User: The target is the putative bacterial peroxiredoxin Bcp, and the binder is a nanobody.

Target sequence: MLKPNDKAPDFALPNDDGAEISLKDFGRKTLIVYFYPKDNTPGCTLEASDFSALLDEFIKKNAVVIGISPDSPKSHQNFIQKHNLKHILLSDPDKKVASLYGAFGKKMMYGKEVMGIIRSTFVIQNGIILHAFYNVRAKAHAQFILDLL

Starting design: QVQLVETGGGLVQTGGSLRLSCKASGRTDGINIMGWFRQAPGKERDFVAKIYWSNGFTTYADSVKGRFTISRDNASNMVYLLMNNLKPEDTAVYYCAAIDLGGSSRFTLDDLNYWGQGTQVTVSS

How does this design sit on the target?

Reply: It holds on through two loops, with residues numbered sequentially along each chain rather than by an antibody scheme. In CDR2, K50 forms a salt bridge with target D17, Y52 hydrogen-bonds to target N15 and D17, and F57 lies across target D17, G18 and A19. In CDR3, L101 rests on target F26, while S105, R106 and D111 engage the target loop from N84 to H87. All structures here, and all verdicts on whether binding rises, falls or holds, are computed rather than measured.

User: Taking that as the working design, what do the binder substitutions N55->M, F57->Y, S104->T and S105->G do?

Reply: They are predicted to impair binding severely. M55 loses the hydrogen bond to the backbone of target E20, and G105 gives up serine's bonds to target K86 and H87. New bonds from Y57 to target D17 and from T104 to target K86 apparently do not compensate.

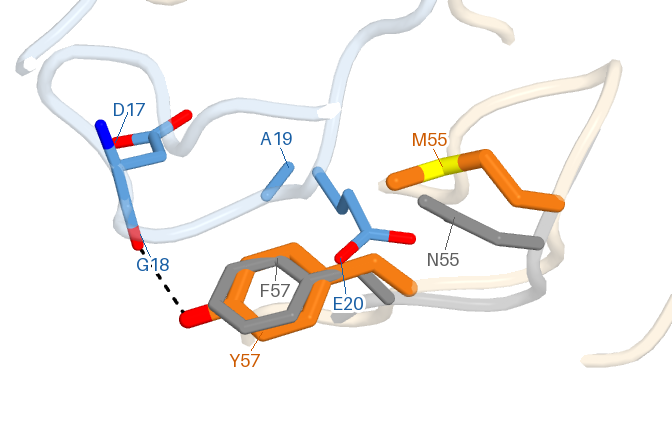
F57->Y and N55->M beside target D17 to E20, with old side chains gray, new ones orange and target residues blue. Here and below, any dashes link polar atoms that lie close in one sampled model; the description keeps to bonds found in a majority of the models.

User: What about S54->I, G102->H, G103->L and S104->P?

Reply: This mutant ranks lower. H102 meets target I59 and P104 meets target K86, but the pose shifts and binder S105 loses contacts with target K86, H87 and I88. Replacing flexible glycines and adding proline may reshape CDR3.

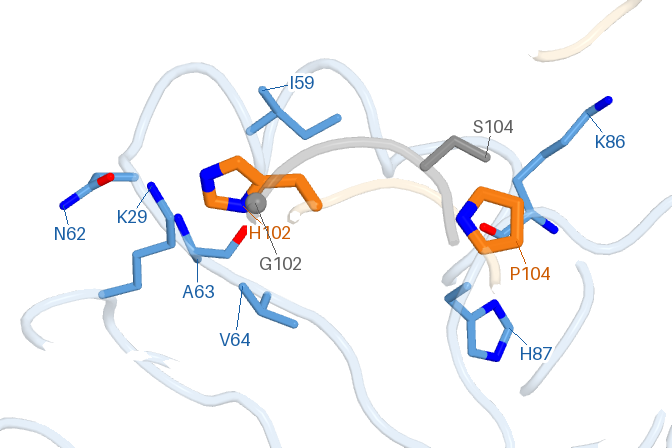
G102->H and S104->P near target K29, I59, V64 and K86.

User: And K50->N, L101->I and S104->L?

Reply: The mutant ranks far lower, and no reliable placement on the target emerges. Asparagine cannot supply lysine's positive charge to target D17, a plausible cause, though the substitutions cannot be separated.

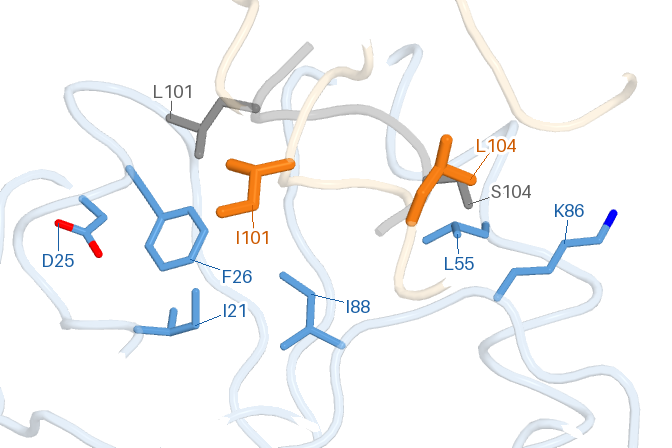
L101->I and S104->L near target F26, L55, K86 and I88.

User: How does F57->S with L101->T and S105->Y fare?

Reply: Predicted binding is greatly impaired, and the docking is uncertain. The small polar replacements remove hydrophobic surface that covered target A19 and F26, while tyrosine may crowd serine's place beside target K86.

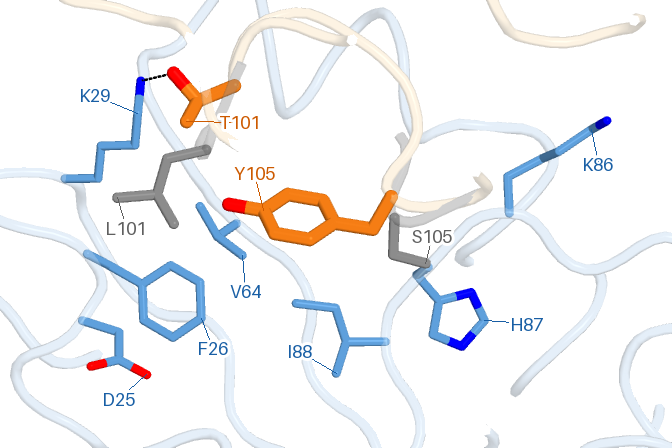
S105->Y and L101->T near target F26, K86, H87 and I88.

User: Suppose the substitutions are S54->T, F57->H and D111->S.

Reply: That ranks lower. H57 bonds to the backbone of target D17 but covers less of the surface, keeping its packing only at target A19. S111 drops the salt bridge to target K86, and T54 still just grazes target D25.

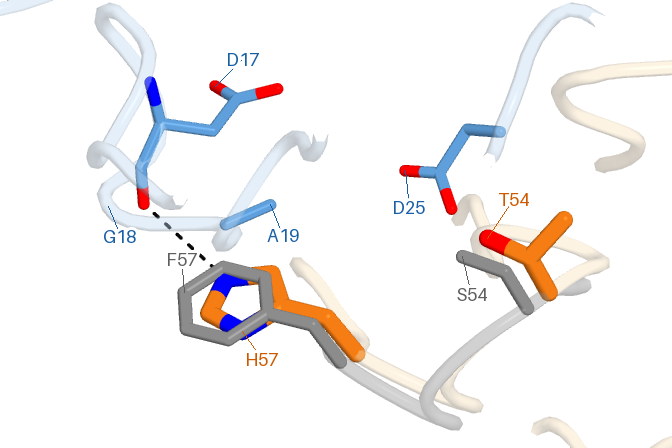
F57->H and S54->T near target D17, A19 and D25.

User: What happens with S54->I, G103->Y, S104->N and D111->S?

Reply: These are predicted to improve binding, and the mutant becomes the working design. Where glycine offered almost nothing, Y103 lays its ring against target helix residues L55 and I59 and hydrogen-bonds to target D56. N104 packs against target I80, K86 and H87 and bonds to the backbone from target L85 to H87, which suits an amide able to both donate and accept hydrogen bonds. Binder S105 switches to target D16 and D17. These gains probably outweigh the lost salt bridge to target K86.

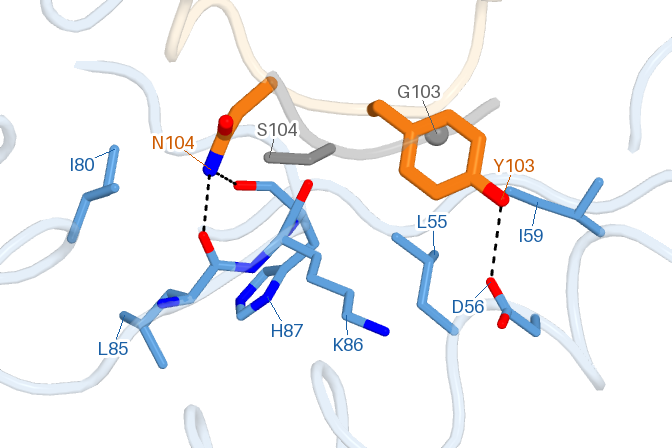
S104->N and G103->Y near target L55, D56, I59 and K86, with the old binder laid onto the new pose.

User: From there, what do K50->A, F57->W and N104->T do?

Reply: They rank far lower, leaving no dependable model of the complex. Alanine removes the charge facing target D17, and threonine may be unable to reproduce asparagine's bonds to the target backbone.

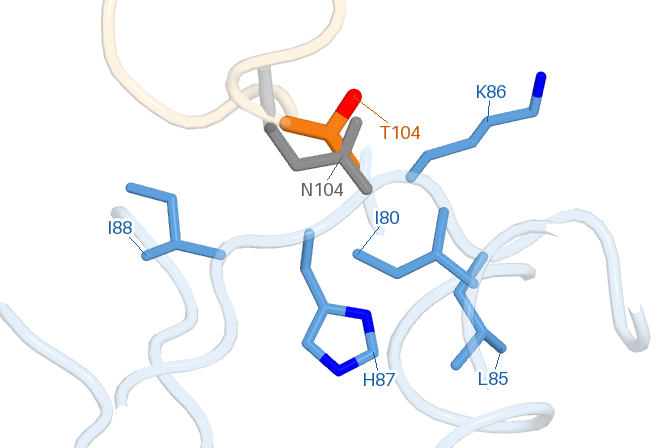
N104->T beside target I80 and L85 to I88.

User: And Y52->P, I54->V, N104->R and R106->K?

Reply: A large impairment is predicted, with the binder's position unresolved. Proline lacks the hydroxyl and aromatic ring that Y52 presents to target N15, D17 and A19, and could distort CDR2. The long R104 may also fit poorly beside target K86.

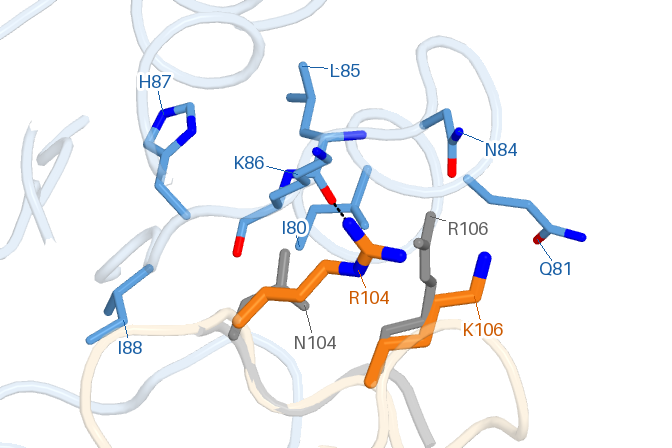
N104->R and R106->K near target I80, N84 and K86.

User: How about F57->E, L101->Y and G102->D?

Reply: This mutant also ranks far lower and has no trustworthy pose. Glutamate puts negative charge where a ring covered target D17, and aspartate adds charge near hydrophobic target L55, V64 and I88. Either could be costly.

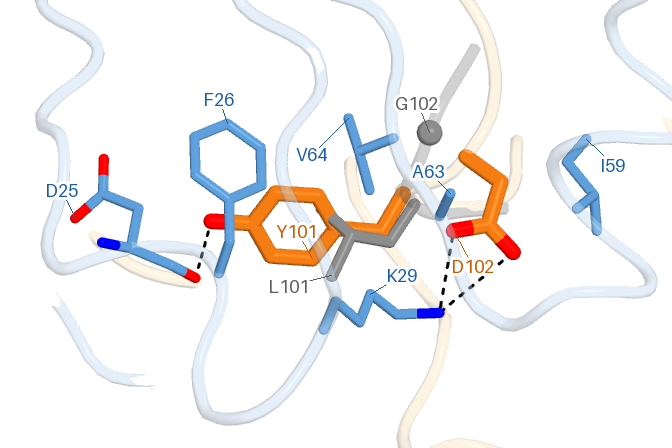
L101->Y and G102->D near target F26, K29, I59 and V64.

User: What comes of N55->K, F57->W and R106->K?

Reply: The combination is predicted to impair binding. K55 gains salt bridges to target E20 and D25, but W57 no longer packs against target D17 and G18, binder Y52 loses its packing on target D17, and K106 leaves target I80. Added charge pairs do not guarantee a better prediction when packing suffers.

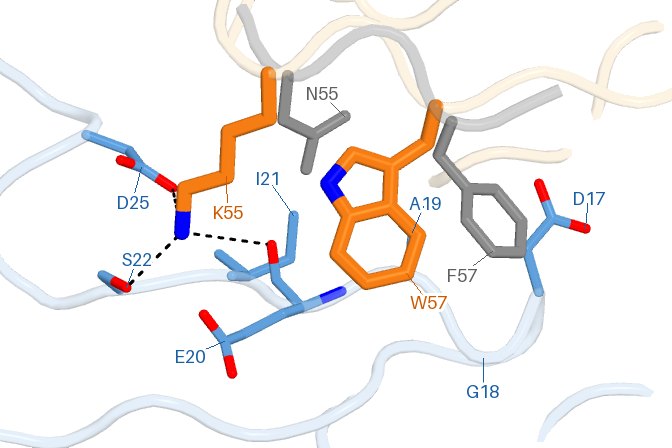
N55->K and F57->W near target D17, A19, E20 and D25.

User: And K50->Q, Y52->T, Y103->K and S105->Y?

Reply: They rank much lower, and no convincing complex forms. K50, Y52 and S105 all bonded to target D17, so replacing them together probably dismantles that anchor. The ring against target L55 and I59 goes too.

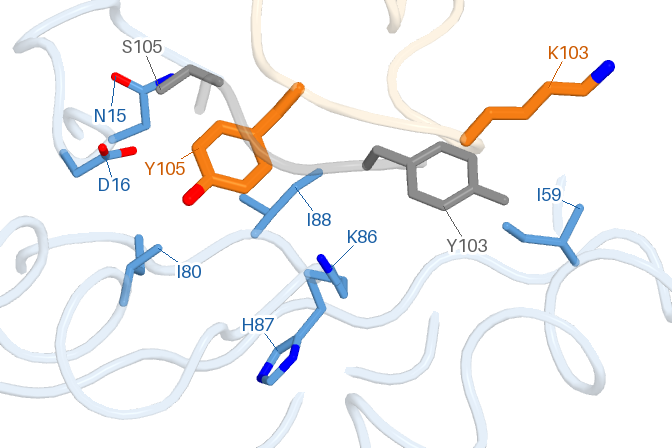
S105->Y and Y103->K near target D16, I59 and K86.

User: What about T59->H, Y103->R and S105->K?

Reply: Binding is predicted to be strongly impaired. R103 makes a salt bridge with target D56 but loses the packing on target L55. K105 finds no steady partner where serine bonded to target D16 and D17, suggesting that fit matters more here than opposite charge. H59 also lacks a lasting contact.

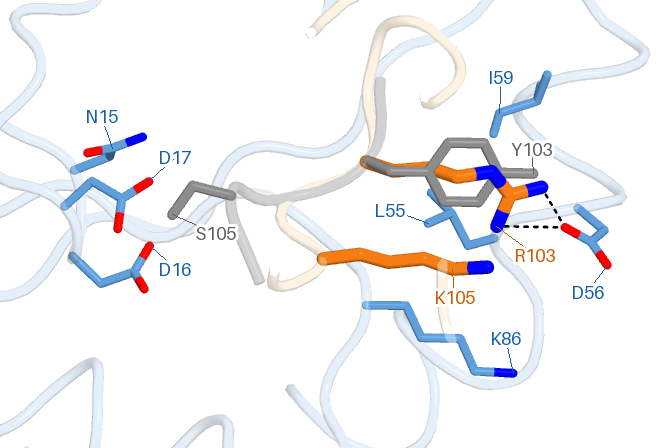
Y103->R and S105->K near target D16, D17, L55 and D56.

User: How do D29->E, G30->D and N55->Q compare?

Reply: They rank higher and are carried into the working design. D30 brings CDR1 into the interface through a salt bridge with target K29. Q55, one carbon longer than asparagine, trades the backbone bond at target E20 for packing on target I21 and a hydrogen bond to target D25. Either may explain the gain, while binder E29 makes no steady contact.

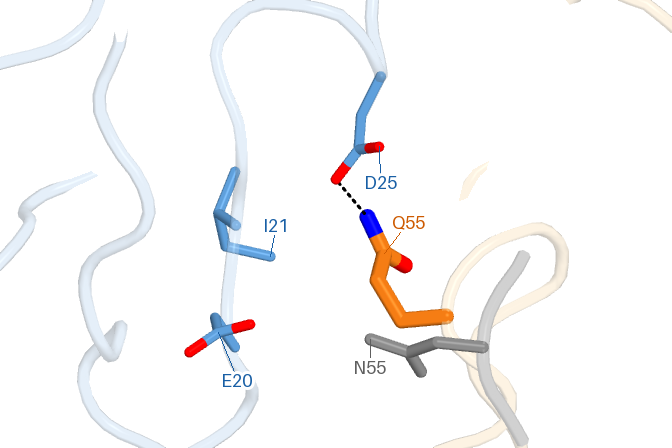
N55->Q beside target E20, I21 and D25.

User: What do G102->E, N104->Y and R106->L do?

Reply: They are predicted to impair binding sharply. E102 pairs with target K29, but Y104 turns toward target I21 and I88, abandoning the backbone bonds along target L85 to H87. L106 cannot hydrogen-bond to target N84, and binder S105 loses its bonds to target D16 and D17. The bulkier residues seem to disrupt how CDR3 sits.

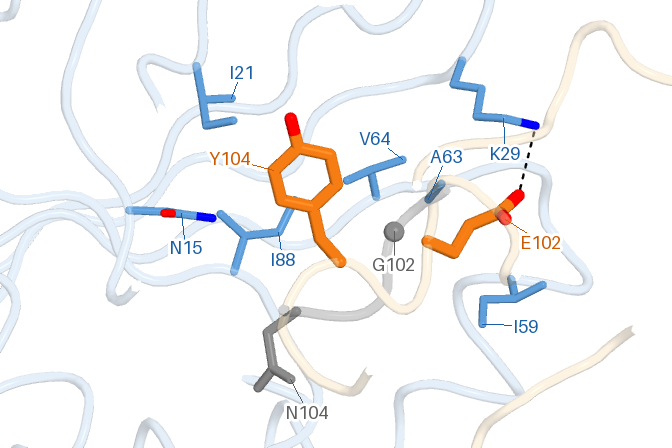
N104->Y and G102->E near target I21, K29, I59 and I88.

User: And N32->F, T108->I and S111->T?

Reply: This mutant is predicted to improve binding and takes over as the working design. F32 reaches target I21, giving that hydrophobic side chain a partner where asparagine made no steady contact. Binder Y52 also gains packing on target I21, and binder N104 on target I88. I108 and T111 have no stable target contacts, so F32 is the likeliest contributor, though it is not tested alone.

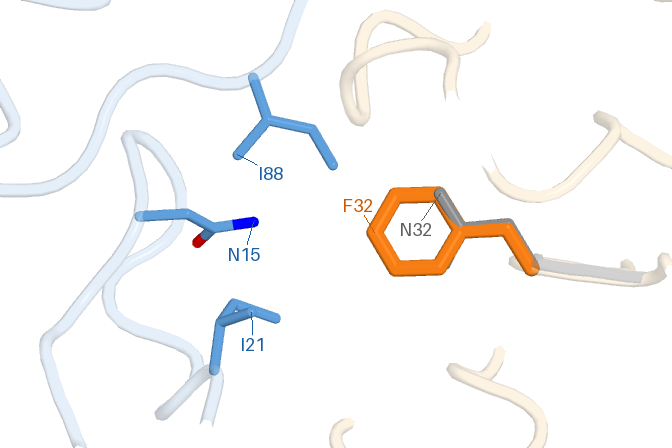
N32->F near target N15, I21 and I88.

User: What follows from I54->R, L101->I and L109->P?

Reply: The ranking is essentially unchanged, so the working design stays. I101 packs against target F26 and K29 as leucine does, and P109 has no steady target contact. R54 adds a bond to the backbone of target D25, perhaps offset by binder Q55 and N104 losing their packing on target I21 and I88.

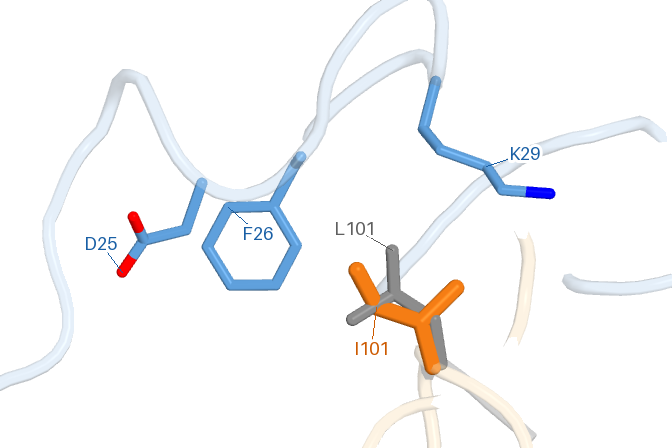
L101->I beside target D25, F26 and K29.

User: How about D30->S, F32->Y and Q55->I?

Reply: These rank lower. S30 loses the salt bridge to target K29, Y32 only brushes target I21, and I55 gives up both that packing partner and the bond to target D25. Binder Y52 and I54 lose packing too. The result supports the existing residues as a group.

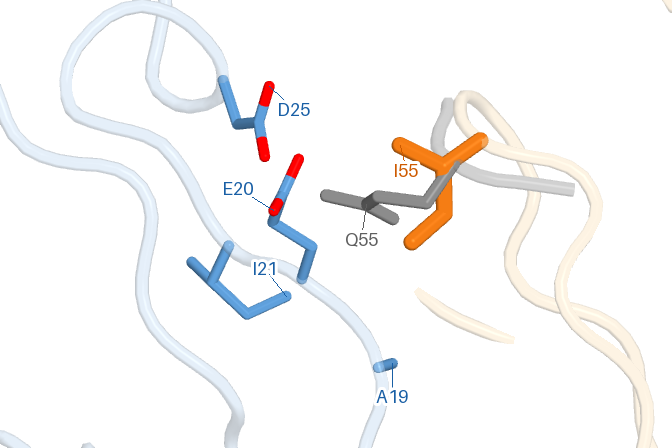
Q55->I near target A19, E20, I21 and D25.

User: And L101->A, N104->G and S105->G?

Reply: Predicted binding is about the same, and the working design is kept. G104 loses asparagine's hydrogen bonds, but G105 takes up a backbone bond with target K86, and A101 packs against target F26 and V64. Elsewhere, binder F32 reaches target I88, T59 meets target D17, and D100 pairs with target K29. These contacts may compensate, so the side chains at binder 104 and 105 appear replaceable in this setting.

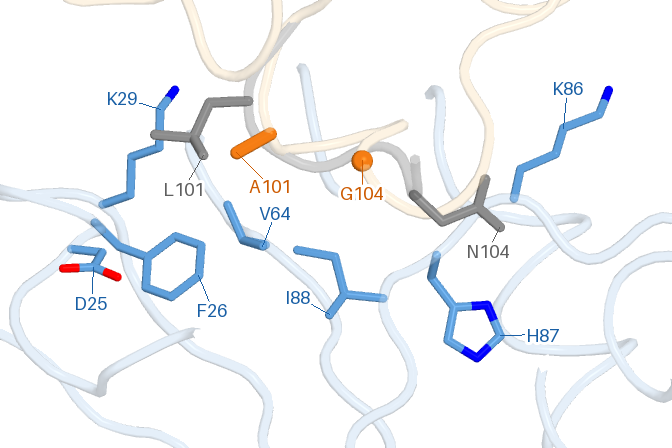
N104->G and L101->A near target F26, V64, K86 and I88.

User: Which design is best overall?

Reply: The one that last gained N32->F, T108->I and S111->T. It also carries D29->E, G30->D, S54->I, N55->Q, G103->Y and S104->N. It ranks far higher than the start, and its interface is confidently modelled.

Final design: QVQLVETGGGLVQTGGSLRLSCKASGRTEDIFIMGWFRQAPGKERDFVAKIYWIQGFTTYADSVKGRFTISRDNASNMVYLLMNNLKPEDTAVYYCAAIDLGYNSRFILDTLNYWGQGTQVTVSS

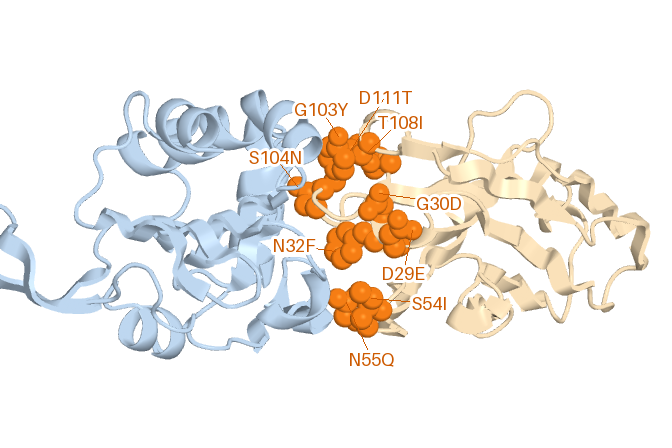
The whole final complex, with the target pale blue, the binder pale orange and side chains that differ from the start as orange spheres.

User: What does this target want from a binder?

Reply: The predictions favor surrounding target D17 with a positive charge at binder 50, a hydrogen-bonding ring at 52 and phenylalanine at 57. Every mutant altering one of these ranks lower, though always with other substitutions present.

On the target's hydrophobic patches, they favor binder F32 against I21, an aliphatic residue at binder 101 against F26, and binder Y103 against L55 and I59, with its hydroxyl reaching D56. Target K86 and its neighbors suit backbone hydrogen bonding, from binder N104 or a flexible glycine pair at 104 and 105, with binder R106 reaching target N84. Binder D30 and Q55 add polar contacts with target K29 and D25.

The predictions argue against replacing binder G102 with larger residues, putting long or bulky side chains at 104 or 105, and giving up close packing for an extra salt bridge.